A binder for this site on a TLC domain-containing protein from Microascaceae faces a mixed chemical problem. The target's helices present leucines and phenylalanines alongside serines, histidines and charged groups, and covering them means finding partners for any polar atoms cut off from water.

Target sequence: MLSPTTPFLLHAFVEPLAASSFILSPASQIPNPDRESALLSHLLGGALLHSSFTALIFFFRPLEQWDATGRCAALAFAFWHLWPCYRALVRLSLKETKGTDREKTLGGPISHLGVHGLFISLFVWSAMQ

Starting binder, a 77-residue minibinder: DDFDDDFDDPDDFVRFVSAILDDLDEIEQLARAGDIENALELFFDLTDDVQRKVFDADDNGDPGSPLGIFANILLDY

Predicted starting complex, target first:
Amino acid sequence: MLSPTTPFLLHAFVEPLAASSFILSPASQIPNPDRESALLSHLLGGALLHSSFTALIFFFRPLEQWDATGRCAALAFAFWHLWPCYRALVRLSLKETKGTDREKTLGGPISHLGVHGLFISLFVWSAMQ
Amino acid sequence: DDFDDDFDDPDDFVRFVSAILDDLDEIEQLARAGDIENALELFFDLTDDVQRKVFDADDNGDPGSPLGIFANILLDY
Repeated sequence: MLSPTTPFLLHAFVEPLAASSFILSPASQIPNPDRESALLSHLLGGALLHSSFTALIFFFRPLEQWDATGRCAALAFAFWHLWPCYRALVRLSLKETKGTDREKTLGGPISHLGVHGLFISLFVWSAMQ
Repeated sequence: DDFDDDFDDPDDFVRFVSAILDDLDEIEQLARAGDIENALELFFDLTDDVQRKVFDADDNGDPGSPLGIFANILLDY
């Protein structure tokens, strides 16, 4: 059954997979990365891992202790997912992408907009509980 | 090329996703029961297993297959 802590578990499960891509394979996220863009990719991957660990902490909070702190955390995680939505929207507005043709696959910006939009909806729902 | 075909089958993909969902449900049940140690153990076992399958599919799989698309969604942010 869906609880106000469930979106935190889902975030903690999903985000480290993307983090591994940013850290181990920056070229999959950034076409033709140079040294500085690859370092930024590593940094973002680390931020994803940080957010995942933080989400796991909130997931393990007892449900009877669900309170204003948990609701504020849920809003902060909803805010986190706004930024990948922004990235997806910019990529969709670019009808032709240099270095990659990902917009025409199910794993491209449309799929990522859908996934992060779902996370925003789930975390807003948690904030309303 | 036969050694990566077992995840191109849609039935195998559905079983894989179903197993993930079952593990996530068990993790939540363990956490609610206060069994944090076993919940964390299952969580890390699940993430390790899924990461290995997803990286293998990304490296060796058919990018148009269900698993290949799933891997792209999870790895490409």

All structures here, and all verdicts on whether binding rises, falls or holds, come from computation rather than measurement. Each mutant is made from the incumbent, the best design so far, and compared with it.

## Binder Ile69

What does valine in place of Ile69, in the third helix, do? The score is essentially unchanged, and isoleucine stays. Either side chain rests against the target's Leu106, so the extra carbon seems dispensable.

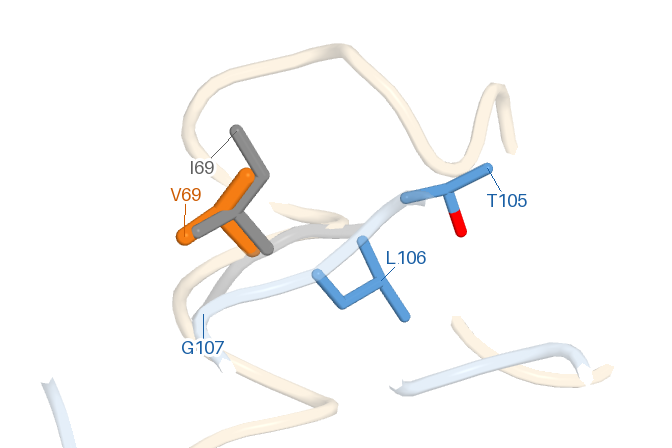
Valine in place of Ile69 near target Thr105, Leu106 and Gly107, with the old side chain gray, the new one orange and target residues blue. Throughout, dashed lines are the polar contacts of just the one model drawn; the text follows the consensus of the predictions, so the two can differ.

## Binder Leu24

How does alanine in place of Leu24, in the first helix, fare? It is strongly disfavored by the calculation. Leucine lies against target Leu9 and Phe13, whereas alanine only grazes Leu9. The short side chain probably leaves a gap over this hydrophobic patch.

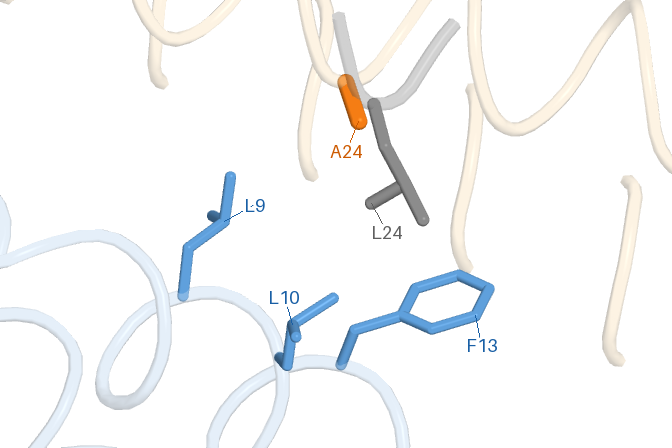
Alanine in place of Leu24, with target Leu9, Leu10 and Phe13.

## Binder Phe43

What follows from histidine in place of Phe43, in the second helix? The mutant is inferior by the score. Phenylalanine nestles among target Leu9, Ala12, Phe13 and Leu56, and histidine keeps all but Leu9. A smaller, polar ring presumably suits these oily surroundings less well.

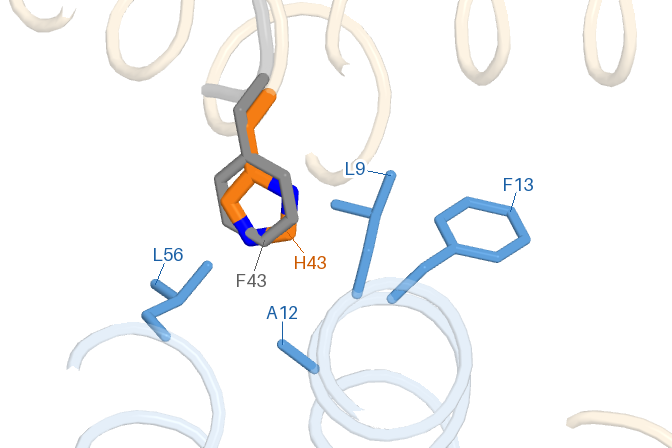
Histidine in place of Phe43, with target Leu9, Ala12, Phe13 and Leu56.

## Binder Leu40

Does methionine in place of Leu40, in the second helix, matter? Predicted stability is about the same, so leucine remains. Both cover target Phe60, which apparently accepts a branched or an unbranched nonpolar neighbor.

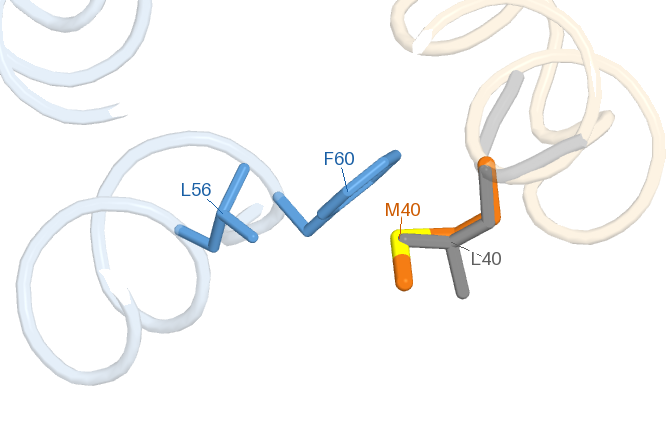
Methionine in place of Leu40, with target Leu56 and Phe60.

## Binder Leu74

What comes of phenylalanine in place of Leu74, in the third helix? The calculation has no real preference, and the incumbent stands. The ring retains the contact with target Leu17 and reaches Val14, while the backbone hydrogen bond to Ala18 survives. The added contact brings no evident benefit.

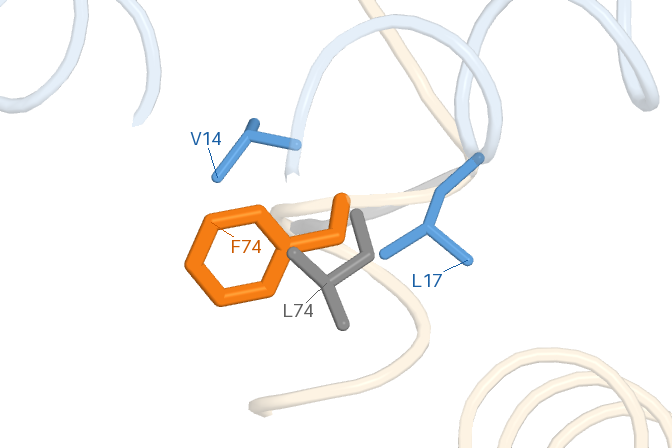
Phenylalanine in place of Leu74, with target Val14 and Leu17.

## Binder Asp58

How does arginine in place of Asp58, in the second helix, compare? It is superior by the score and becomes the incumbent. Aspartate has no lasting contact with the target, while arginine brushes Ser21, Ser25 and Ser28, and binder Leu75 now meets target Leu17. Arginine's length may help it reach the serine hydroxyls, though such light contacts explain the gain only in part.

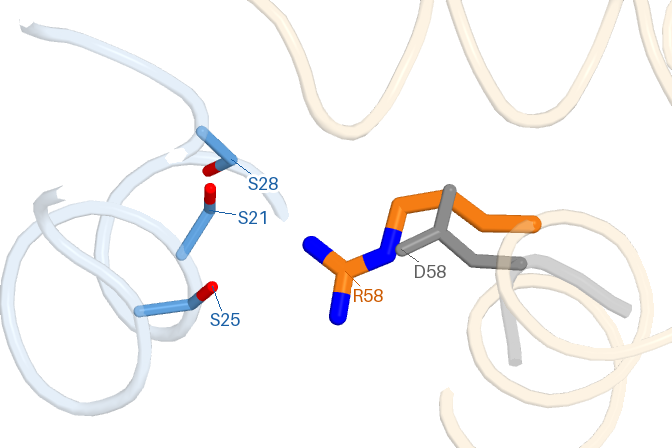
Arginine in place of Asp58, with target Ser21, Ser25 and Ser28.

## Binder Ile36

What is the effect of valine in place of Ile36, in the second helix? The score scarcely moves, and isoleucine is kept. Valine still sits against target Phe60, so the smaller branched side chain appears sufficient.

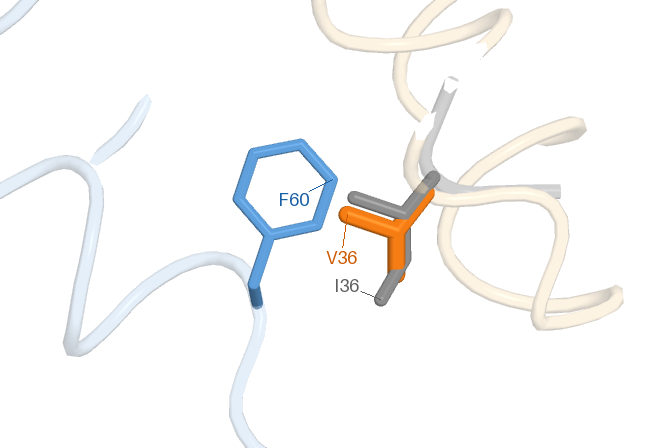
Valine in place of Ile36, with target Phe60.

## Binder Leu46

What happens with glutamine in place of Leu46, in the second helix? The substitution is predicted to destabilize the complex. Leucine presses against target Phe13, but glutamine hardly reaches it. An amide, which prefers water or hydrogen-bond partners, is probably a poor cover for that ring.

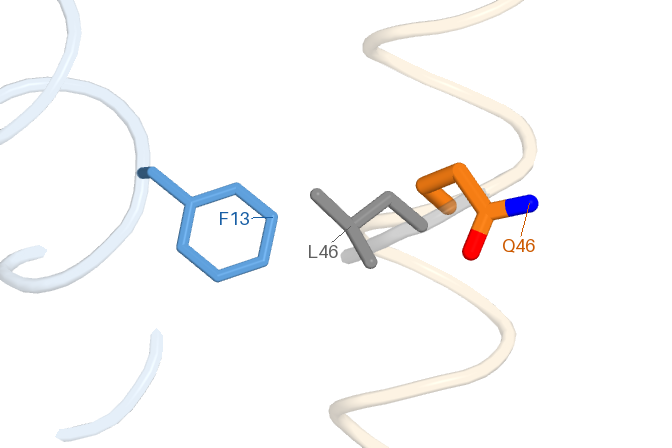
Glutamine in place of Leu46, with target Phe13.

## Binder Leu74 again

How does tyrosine in place of Leu74 fare? The calculation disfavors it. Like phenylalanine, it touches target Val14 and Leu17, but the backbone hydrogen bond to Ala18 disappears, as does binder Leu75's contact with Leu17. Since phenylalanine was tolerated, albeit in an earlier incumbent, the likely culprit is the hydroxyl, which may push this segment out of position.

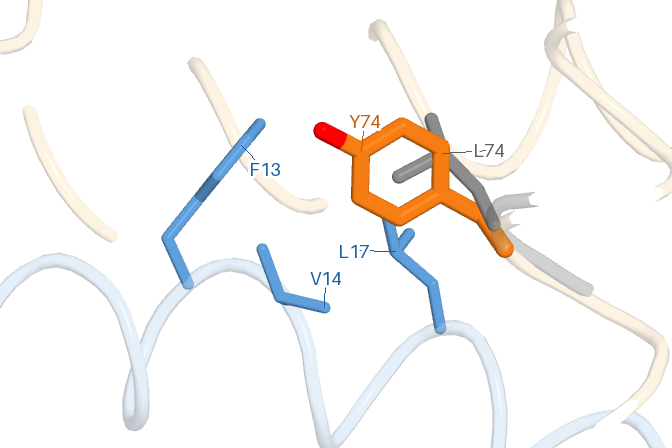
Tyrosine in place of Leu74, with target Phe13, Val14 and Leu17.

## Binder Tyr77

What does glutamine in place of Tyr77, the last residue of the tail, do? It is predicted to stabilize the complex and is carried forward. Glutamine preserves the hydrogen bond to target Glu15, the backbone bond to His116 and the packing against Phe22, Leu48 and Pro84. It gives up tyrosine's hydrogen bond to Trp80 and its packing against Glu15, Ala18 and His116.

Meanwhile, binder Asp76 gains a salt bridge to target Arg87, and binder Leu75 settles against Ser21. The slimmer side chain may let the whole tail seat better.

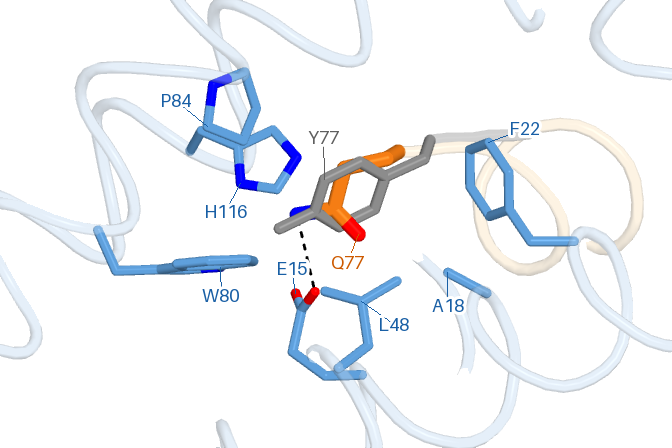
Glutamine in place of Tyr77, with target Glu15, Ala18, Phe22, Leu48, Trp80, Pro84 and His116.

## Binder Gln51

Does leucine in place of Gln51, in the second helix, change the prediction? The two are about level by the score, so glutamine stays. Glutamine skims target Leu17, Ser20 and Leu24, while leucine makes firmer contact with Leu17 and Ser20. Binder Val50 loses its hold on Leu17, however, which may cancel any gain.

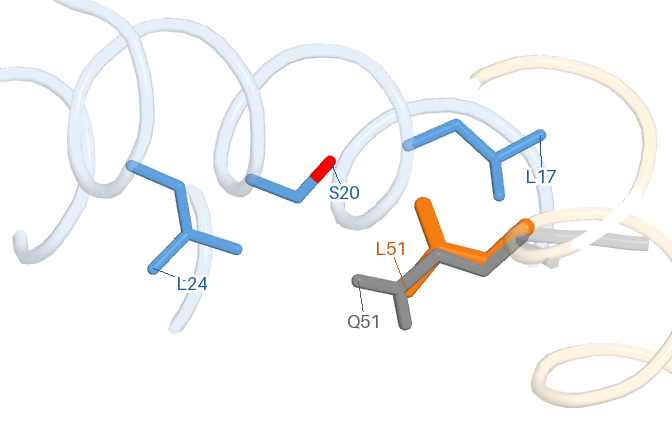
Leucine in place of Gln51, with target Leu17, Ser20 and Leu24.

## Binder Asp76

What results from asparagine in place of Asp76, in the tail? This mutant is inferior by the score. Aspartate forms salt bridges with target Arg87 and Arg91, and the neutral amide forms neither. Nearby, binder Ile73 and Leu74 lose their backbone hydrogen bonds to His112 and Ala18, respectively. With side-chain shape so similar, the negative charge appears to be what anchors this stretch.

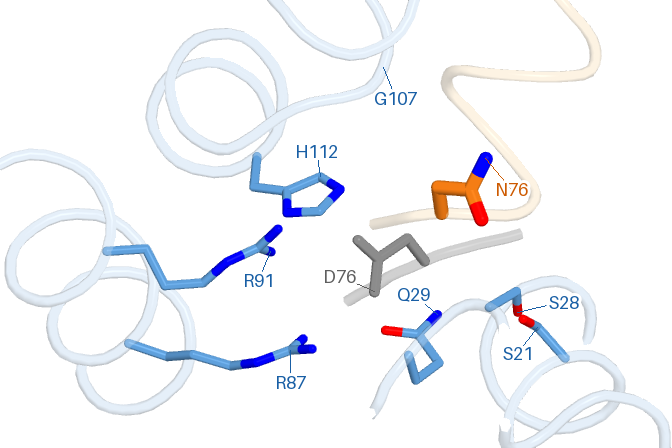
Asparagine in place of Asp76, with target residues including Arg87, Arg91 and His112.

## Binder Arg32

How does glutamine in place of Arg32, in the first helix, compare? It is predicted to destabilize the complex severely. Both touch target Leu63, but only arginine hydrogen-bonds to the backbone of Phe59 and Arg61, where a target helix ends. Exposed carbonyls at such an end suit a long, positively charged donor, and glutamine probably lacks the reach and charge to serve.

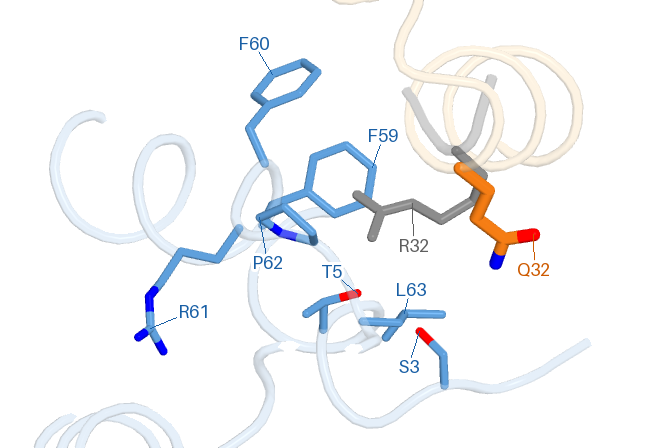
Glutamine in place of Arg32, with target residues including Phe59, Arg61 and Leu63.

## Binder Thr47

What comes of leucine in place of Thr47, in the second helix? The calculation favors it, making this mutant the incumbent. Threonine is only just in touch with target Phe13 and Leu17, whereas leucine fits against both and against Pro16. The larger, nonpolar side chain likely fills spare room along this hydrophobic helix face.

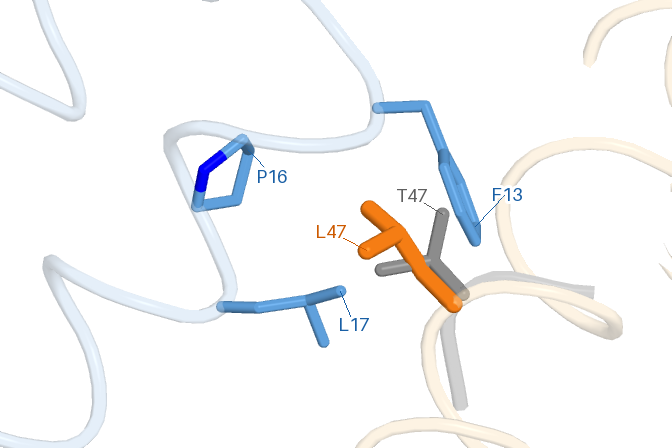
Leucine in place of Thr47, with target Phe13, Pro16 and Leu17.

## Binder Leu24 again

What does tyrosine in place of Leu24 do? It is far inferior by the score. Tyrosine keeps target Leu9, touches Leu10 and hydrogen-bonds to its backbone, but abandons Phe13. Farther off, binder Arg58 loses the hydrogen bonds it makes to Ser21 and Ser28 in the incumbent. Alanine also lost Phe13, which suggests that this position needs a side chain shaped to fit against both Leu9 and Phe13.

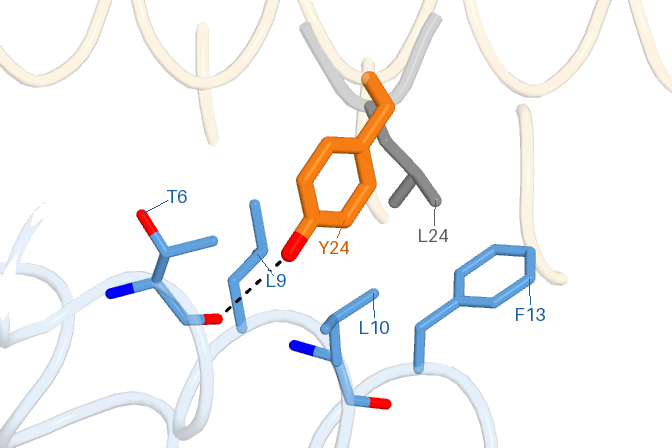
Tyrosine in place of Leu24, with target Thr6, Leu9, Leu10 and Phe13.

## Binder Asn38

What is the effect of glycine in place of Asn38, in the second helix? The calculation is largely indifferent, and asparagine remains. Neither residue makes sustained contact with the target, and glycine's tendency to weaken helices exacts no visible cost.

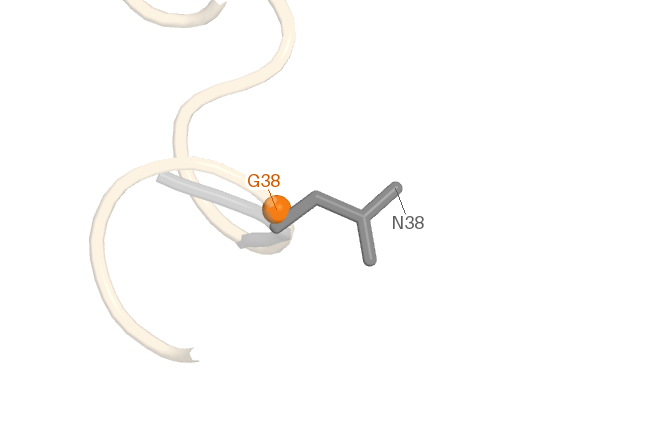
Glycine in place of Asn38, with no target residue close enough to be drawn.

## What the predictions favor

The best design overall carries leucine in place of Thr47, arginine in place of Asp58 and glutamine in place of Tyr77. It is far superior to the starting binder by the score, and its interface is predicted with confidence.

Final binder: DDFDDDFDDPDDFVRFVSAILDDLDEIEQLARAGDIENALELFFDLLDDVQRKVFDARDNGDPGSPLGIFANILLDQ

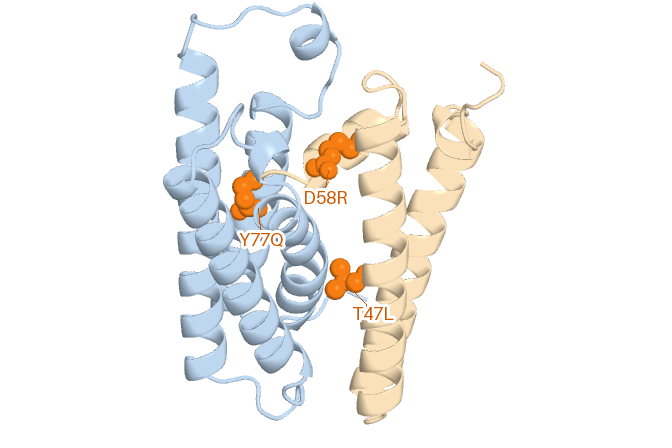
The final complex, with the target pale blue, the binder pale orange and side chains that differ from the start as orange spheres.

The predictions favor close-fitting nonpolar cover for target Leu9, Phe13, Pro16 and Leu17, supplied by binder Leu24, Phe43, Leu46 and Leu47. Smaller or larger replacements tried at 24, and polar ones at 43 and 46, are disfavored. Binder positions 36 and 40, against target Phe60, and 69, against Leu106, tolerate conservative nonpolar swaps. Position 74 accepts leucine or phenylalanine, but tyrosine is best avoided.

Around this core, the predictions favor specific polar partners. Binder Arg32 caps the target backbone at Phe59 and Arg61, and Arg58 hydrogen-bonds to target Ser21, Ser25 and Ser28 in the final model. In the tail, binder Asp76 pairs with target Arg87 and Arg91, while Gln77 meets Glu15 with less bulk than tyrosine. Above all, the calculations warn against uncovering target Phe13 or trading the charged side chains at binder positions 32 and 76 for neutral amides.